Nanobody edits against isopentenyl-diphosphate delta-isomerase

Target, isopentenyl-diphosphate delta-isomerase from Desulfobacterales: METVQEFVVLVDEQDRQIGIQAKQDVHSHNTPLHRAFSLFLFNPENRLLLQQRARIKKTWPLVWSNSCCGHPEPGESYEHAVIRRARFELGINVQKLHKISDYRYCFSKNGIVENEICPIFSGYYDGDVQPNQEEVESVKWIDWEAWVDETRRFPHRYSPWCIEETGIMASMDSFWSLGKIKQIGENPHRSRQCQRMLGAFYFL

Starting binder, a nanobody (VHH) of 115 residues: QVQLQESGGGLVQAGGSLRLSCAVSGITSRINAMYWYRQAPGKQRELVAIIQKDGNAFYADSAKGRFTISRDNTKNTVYLQMDNLKPEDTAVYYCNALDDIDRYWGQGTQVTVSS

The site on the target is mostly loop, taking in Glu2 to Gln5, Gln17 and Glu73 to Glu76. Strands contribute Phe7, Gly19 and Ile20, and helices contribute Gln24 and His80. Residues are numbered sequentially along each chain, without an antibody numbering scheme.

All structures and binding effects here are computed, and only experiments could confirm them. Each mutant carries one edit and is compared with the parent sequence, meaning the best design up to that point.

Q: What happens when the binder's CDR3 is edited from isoleucine 101 to serine?

A: The mutant is predicted to bind more weakly, so the parent sequence stays. Ile101 lightly brushes the target's His80 and Arg87, while Ser101 brushes only His80. Even at the rim of an interface, a larger nonpolar side chain may offer useful cover that serine cannot.

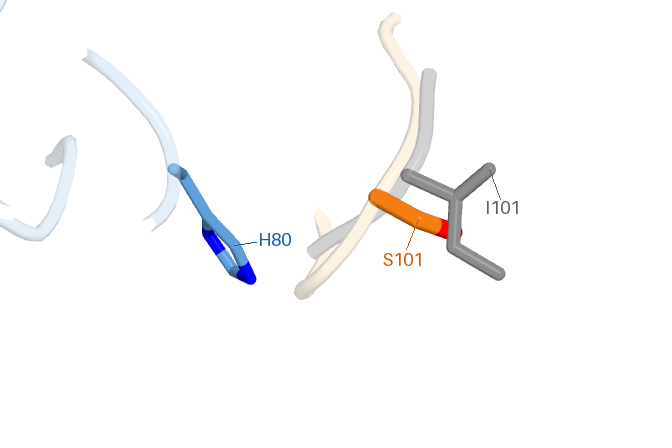
Isoleucine 101 to serine beside the target's His80, with the old side chain in gray, the new one in orange and target residues in blue. These views use one predicted model apiece and draw its polar contacts as dashes; some don't hold up in repeat predictions, and the text doesn't count them.

Q: In CDR2, what is the effect of glutamine 52 to glycine?

A: Predicted binding is much weaker, and the edit is dropped. Gln52 hydrogen-bonds to the target's Gln17 and to the backbone of Gly75, against which it also rests. The mutant cannot be placed reliably on the target. Glycine has no side chain to span these two loops, which may explain the loss.

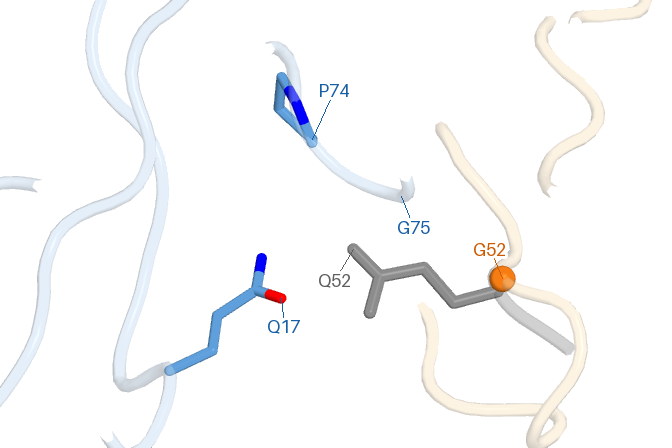
Glutamine 52 to glycine, with the target's Gln17, Pro74 and Gly75.

Q: How does phenylalanine 58 to tyrosine, also in CDR2, fare?

A: This mutant is predicted to bind far more weakly and is set aside. Phe58 lies against the target's Gln17, Gly19 and Ile20, but with tyrosine no dependable arrangement of the complex emerges. The ring seems to fit this patch closely, perhaps leaving no room or partner for an added hydroxyl.

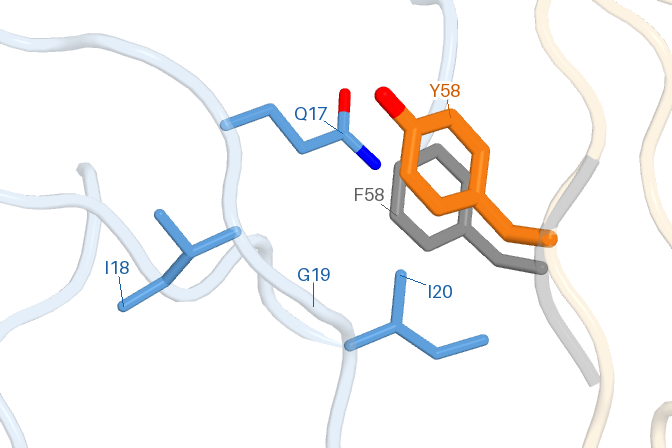
Phenylalanine 58 to tyrosine, with the target's Gln17, Ile18, Gly19 and Ile20.

Q: What follows from aspartate 100 to asparagine in CDR3?

A: The prediction is for much weaker binding, and the parent sequence stands. Asp100 hydrogen-bonds to the target's His80 through its own backbone. Asparagine could do the same, yet the mutant's position on the target is uncertain, so that contact does not explain the result.

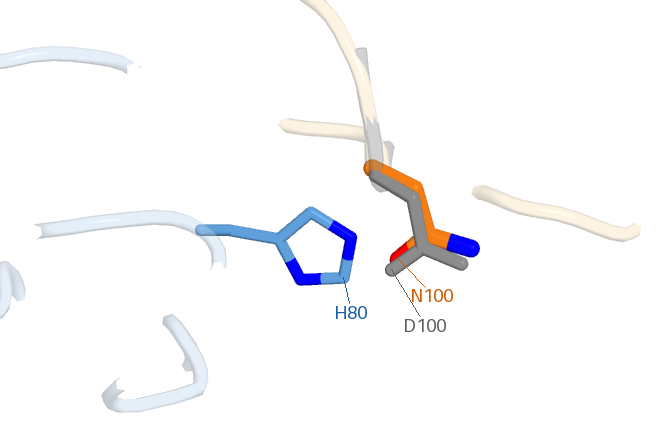
Aspartate 100 to asparagine, with the target's His80.

Q: What does arginine 103 to valine, in CDR3, do?

A: The nanobody is predicted to bind much more weakly, so arginine stays. Arg103 forms a salt bridge with the target's Glu73, and the valine mutant finds no convincing fit. A short, uncharged side chain cannot pair with a glutamate, which is the likely cause.

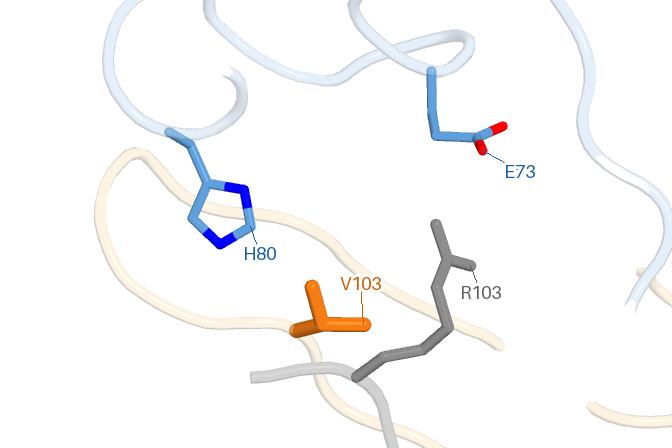
Arginine 103 to valine, with the target's Glu73 and His80.

Q: How does the binder respond to glutamine 52 to aspartate?

A: It is predicted to bind far more weakly, and the edit is discarded. The hydrogen bonds from Gln52 to the target's Gln17 and Gly75 give way to an unresolved binding mode. Aspartate is shorter and normally cannot donate a hydrogen bond. Its negative charge may also suit a loop bearing Glu73 and Glu76 poorly.

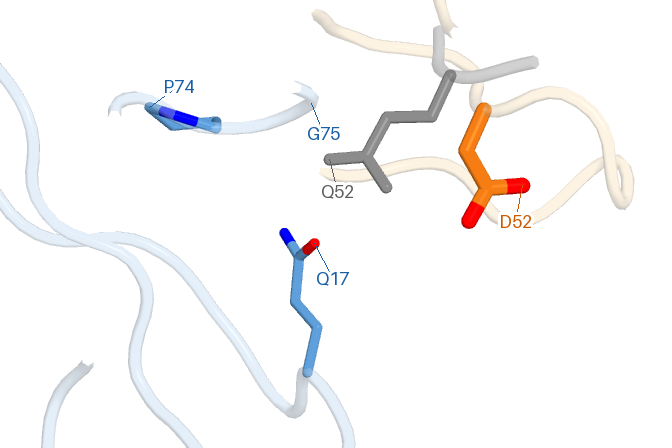
Glutamine 52 to aspartate, with the target's Gln17, Pro74 and Gly75.

Q: In CDR1, what comes of alanine 33 to threonine?

A: Much weaker binding is predicted, and alanine is retained. Ala33 only grazes the target's Gly75, and the threonine mutant has no trustworthy placement. A branched side chain might crowd the target's loop or neighbouring binder residues, though so faint a contact leaves the cause open.

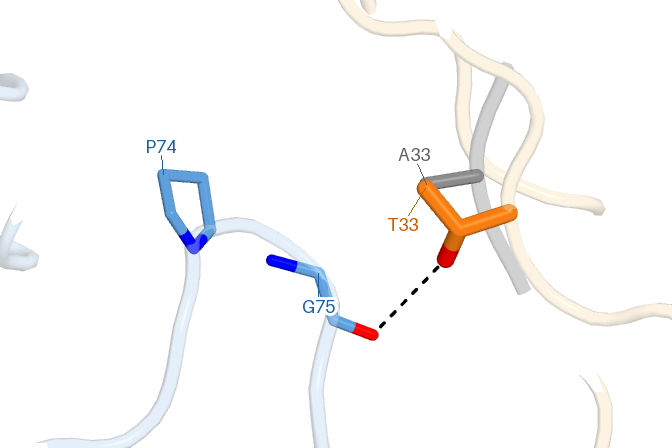
Alanine 33 to threonine, with the target's Pro74 and Gly75.

Q: What is the result of aspartate 100 to serine?

A: The mutant is predicted to bind much more weakly and is not kept. Where Asp100 has its backbone bond to the target's His80, serine leaves the whole docking in doubt. Both serine and asparagine remove the negative charge, so the carboxylate may help shape CDR3, a role that contacts with the target would not reveal.

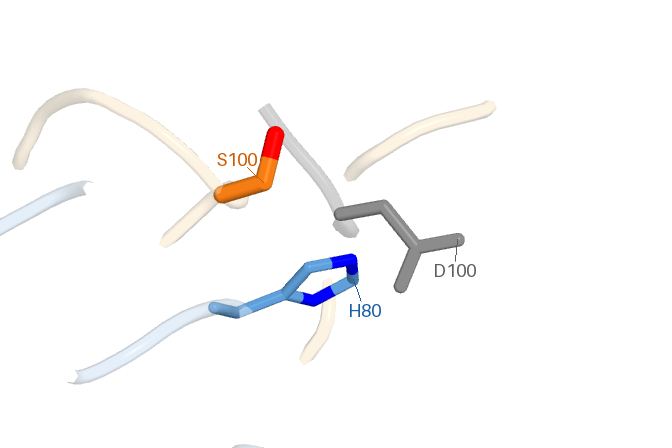
Aspartate 100 to serine, with the target's His80.

Q: What happens with glutamine 52 to asparagine?

A: Predicted binding is far weaker, leaving the parent sequence unchanged. Asparagine keeps the amide that Gln52 presents to the target's Gln17 and Gly75, but on a chain one carbon shorter, and the complex cannot be modelled with confidence. Glycine, aspartate and asparagine all shorten this side chain, which suggests that reach matters.

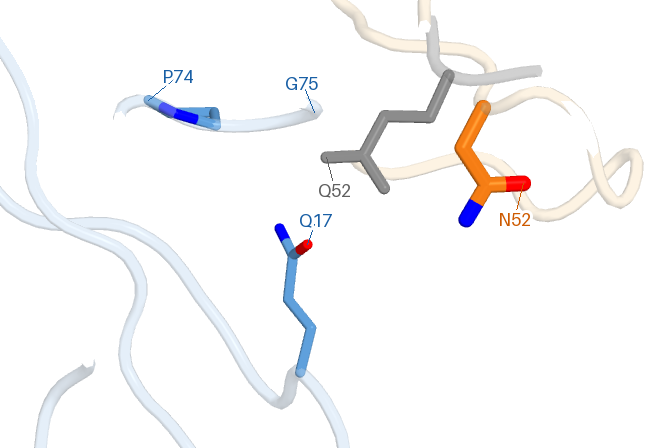
Glutamine 52 to asparagine, with the target's Gln17, Pro74 and Gly75.

Q: How does tyrosine 59 to arginine, in CDR2, turn out?

A: This mutant is predicted to bind more weakly, so tyrosine remains. Tyr59 just skims the target's Ile20, whereas Arg59 makes no lasting contact. The binder's Glu46 also stops resting on the target's Gln5. The tyrosine may act mainly by supporting the nanobody's own binding face.

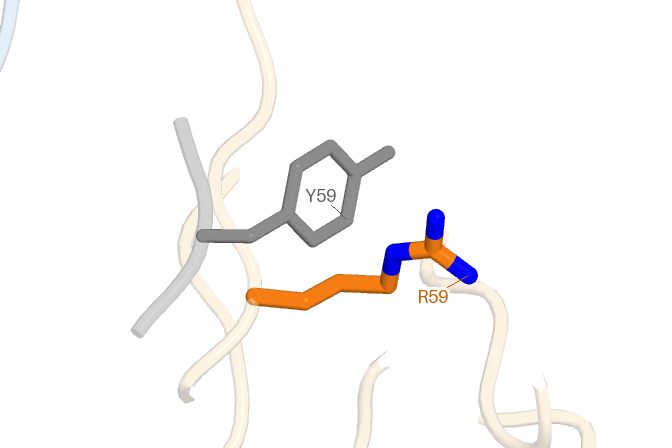
Tyrosine 59 to arginine, with no target residue near enough to be drawn.

Q: What is the effect of phenylalanine 58 to leucine?

A: The binder is predicted to hold on much more weakly, and the edit is dropped. Phe58 covers the target's Gln17, Gly19 and Ile20, while the leucine mutant settles into no clear position. Taken with tyrosine, this suggests that the patch favors a flat, wholly nonpolar ring, the kind that can lie close over a glycine.

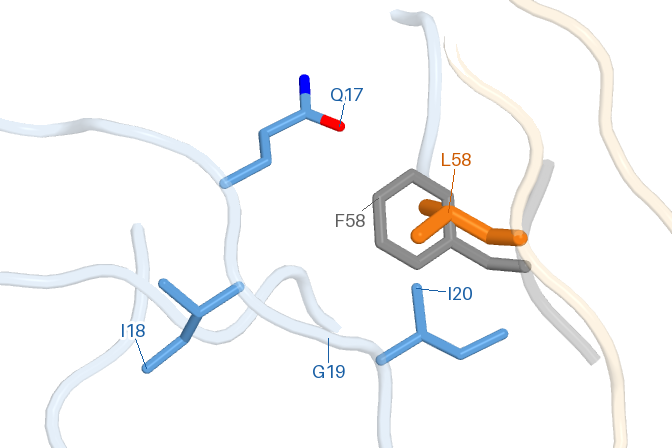
Phenylalanine 58 to leucine, with the target's Gln17, Ile18, Gly19 and Ile20.

Q: What does arginine 103 to lysine do?

A: The mutant is predicted to bind more weakly, and arginine stays. Lys103 still forms the salt bridge to the target's Glu73, which probably explains why the penalty is milder than with valine. Arginine may do better because its broad guanidinium group can engage both oxygens of a carboxylate.

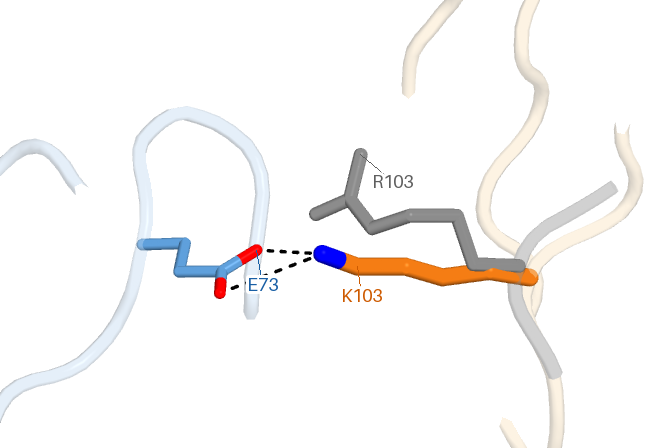
Arginine 103 to lysine, with the target's Glu73.

Q: What follows from tyrosine 35 to serine in CDR1?

A: The mutant is predicted to bind more tightly and becomes the parent sequence. Tyr35 hydrogen-bonds to the backbone of the target's Pro74, while Ser35 has no persistent contact. However, the binder's Leu98 now rests against the target's Gly75. Removing the bulky ring may let this target loop nestle closer, a fit apparently worth more than the hydrogen bond.

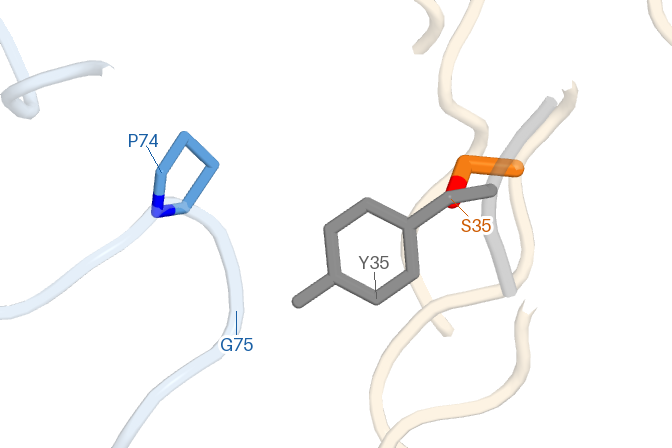
Tyrosine 35 to serine, with the target's Pro74 and Gly75.

Q: With Ser35 in place, how does arginine 103 to glycine fare?

A: It is predicted to bind far more weakly and is set aside. Glycine removes the side chain that pairs with the target's Glu73, and no reliable complex results. As with valine, the missing positive charge is the probable reason, and extra flexibility in CDR3 may add to it.

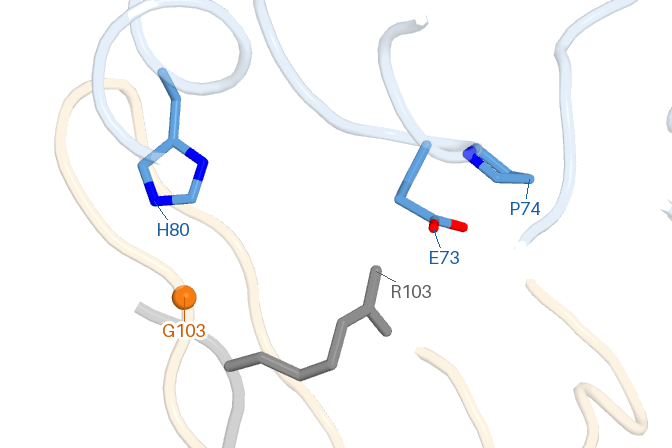
Arginine 103 to glycine, with the target's Glu73, Pro74 and His80.

Q: In CDR2, what comes of isoleucine 50 to methionine?

A: Tighter binding is predicted, so Met50 joins Ser35 in the parent sequence. Both side chains lie against the target's Pro74. Elsewhere, the binder's Glu46 loses touch with the target's Gln5, and Phe58 with Gln17, so the contacts alone do not explain the gain. The longer, unbranched methionine may mould itself better to the proline ring.

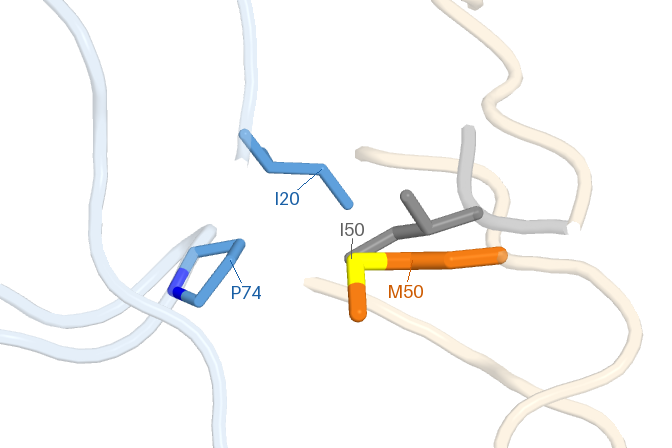
Isoleucine 50 to methionine, with the target's Ile20 and Pro74.

Q: With Ser35 and Met50 present, what does glutamine 52 to aspartate do?

A: The mutant is predicted to bind much more weakly, and glutamine stays. In this parent sequence Gln52 only brushes the target's Gln17, Pro74 and Gly75, and Asp52 keeps no stable contact. The binder's Leu47 gains contact with Ile20 and Pro74, and Met50 with Ile20. Meanwhile Leu47 loses its backbone hydrogen bond to the target's Gln5, and the binder's Gln44 and Trp105 leave Val4. The short, charged side chain appears to shift the whole nanobody, loosening its hold near the target's N-terminus.

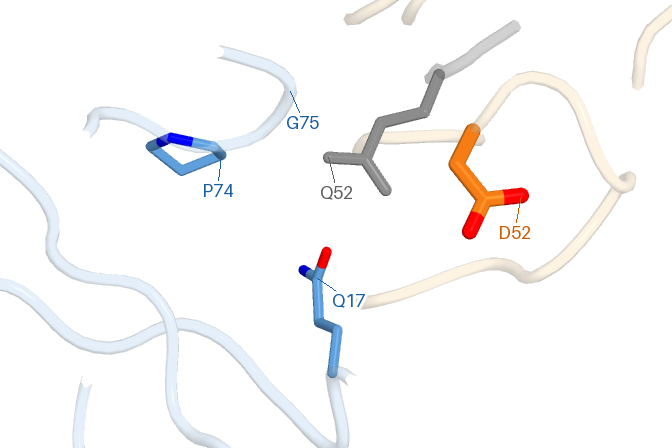
Glutamine 52 to aspartate, with the target's Gln17, Pro74 and Gly75.

Q: In the same parent sequence, what is the result of phenylalanine 58 to leucine?

A: Predicted binding is again far weaker, and the edit is discarded. Phe58 here covers the target's Gly19 and Ile20, but Leu58 reaches only Ile20. That fits the idea that a flat ring is needed to lie over the glycine.

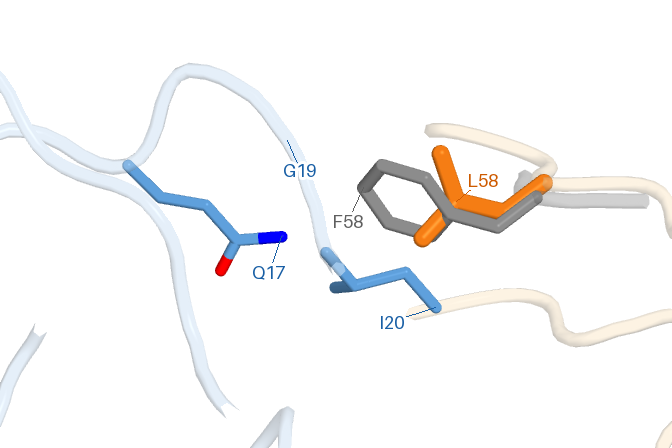
Phenylalanine 58 to leucine, with the target's Gln17, Gly19 and Ile20.

Q: What happens with arginine 103 to tyrosine?

A: The nanobody is predicted to bind much more weakly, so the parent sequence stands. Tyrosine cannot replace the salt bridge to the target's Glu73, and the mutant's placement is uncertain. It is large and can hydrogen-bond, yet it fares like valine and glycine, pointing to charge as the key property.

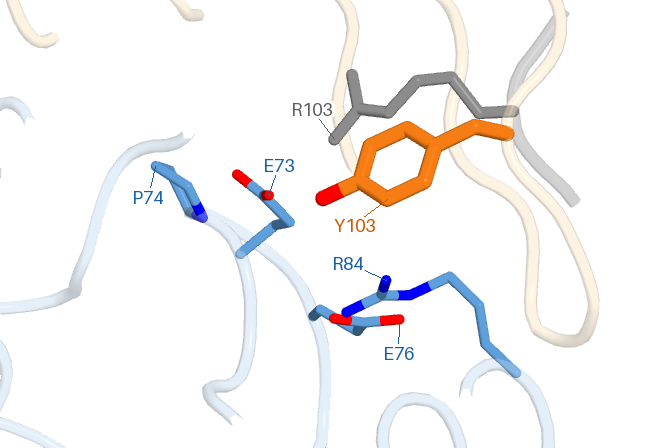
Arginine 103 to tyrosine, with the target's Glu73, Pro74, Glu76 and Arg84.

The best design carries tyrosine 35 to serine and isoleucine 50 to methionine. It is predicted to bind much more tightly than the starting nanobody, and its interface is modelled with confidence.

Final sequence: QVQLQESGGGLVQAGGSLRLSCAVSGITSRINAMSWYRQAPGKQRELVAMIQKDGNAFYADSAKGRFTISRDNTKNTVYLQMDNLKPEDTAVYYCNALDDIDRYWGQGTQVTVSS

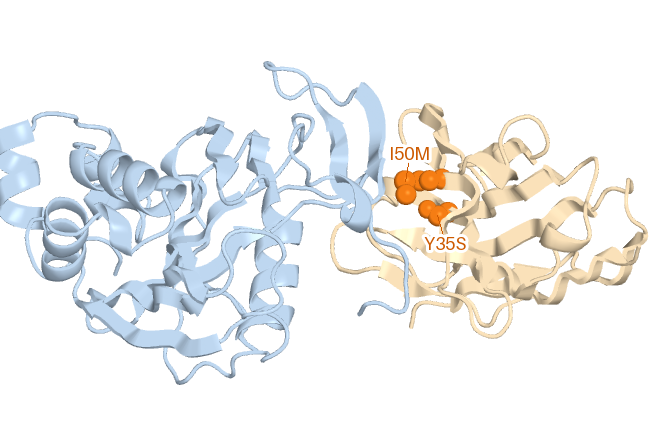
The whole final complex, with the target in pale blue, the binder in pale orange and the side chains that differ from the start as orange spheres.

Against this target, the predictions favor a binder whose framework grips the N-terminal stretch. The binder's Tyr37, Gln44, Arg45 and Trp105 gather around the target's Val4. The backbone of Arg45 pairs with Thr3 and Gln5, while Leu47 bonds to Gln5 through its backbone and rests on Phe7. These framework positions go unedited, so their side-chain preferences are untested.

Around the target's loop from Glu73 to Glu76, the predictions favor close packing and a complementary charge. That means arginine at binder position 103 for Glu73, flexible nonpolar methionine at 50 for Pro74, and small residues at 33 and 35, with Asn32 against Gly75 and Leu98 against Gly75 and Glu76. Position 58 is best served by phenylalanine over the target's Gly19 and Ile20. Gln52, Tyr59 and Asp100 are worth keeping although they are not prominent in the final interface, as is Ile101, whose backbone now bonds to the target's His80.

The changes to avoid, on these predictions, are removing the positive charge at 103 or the negative charge at 100, shortening 52, enlarging 33 to threonine, and replacing Phe58, even with a residue as similar as tyrosine or leucine.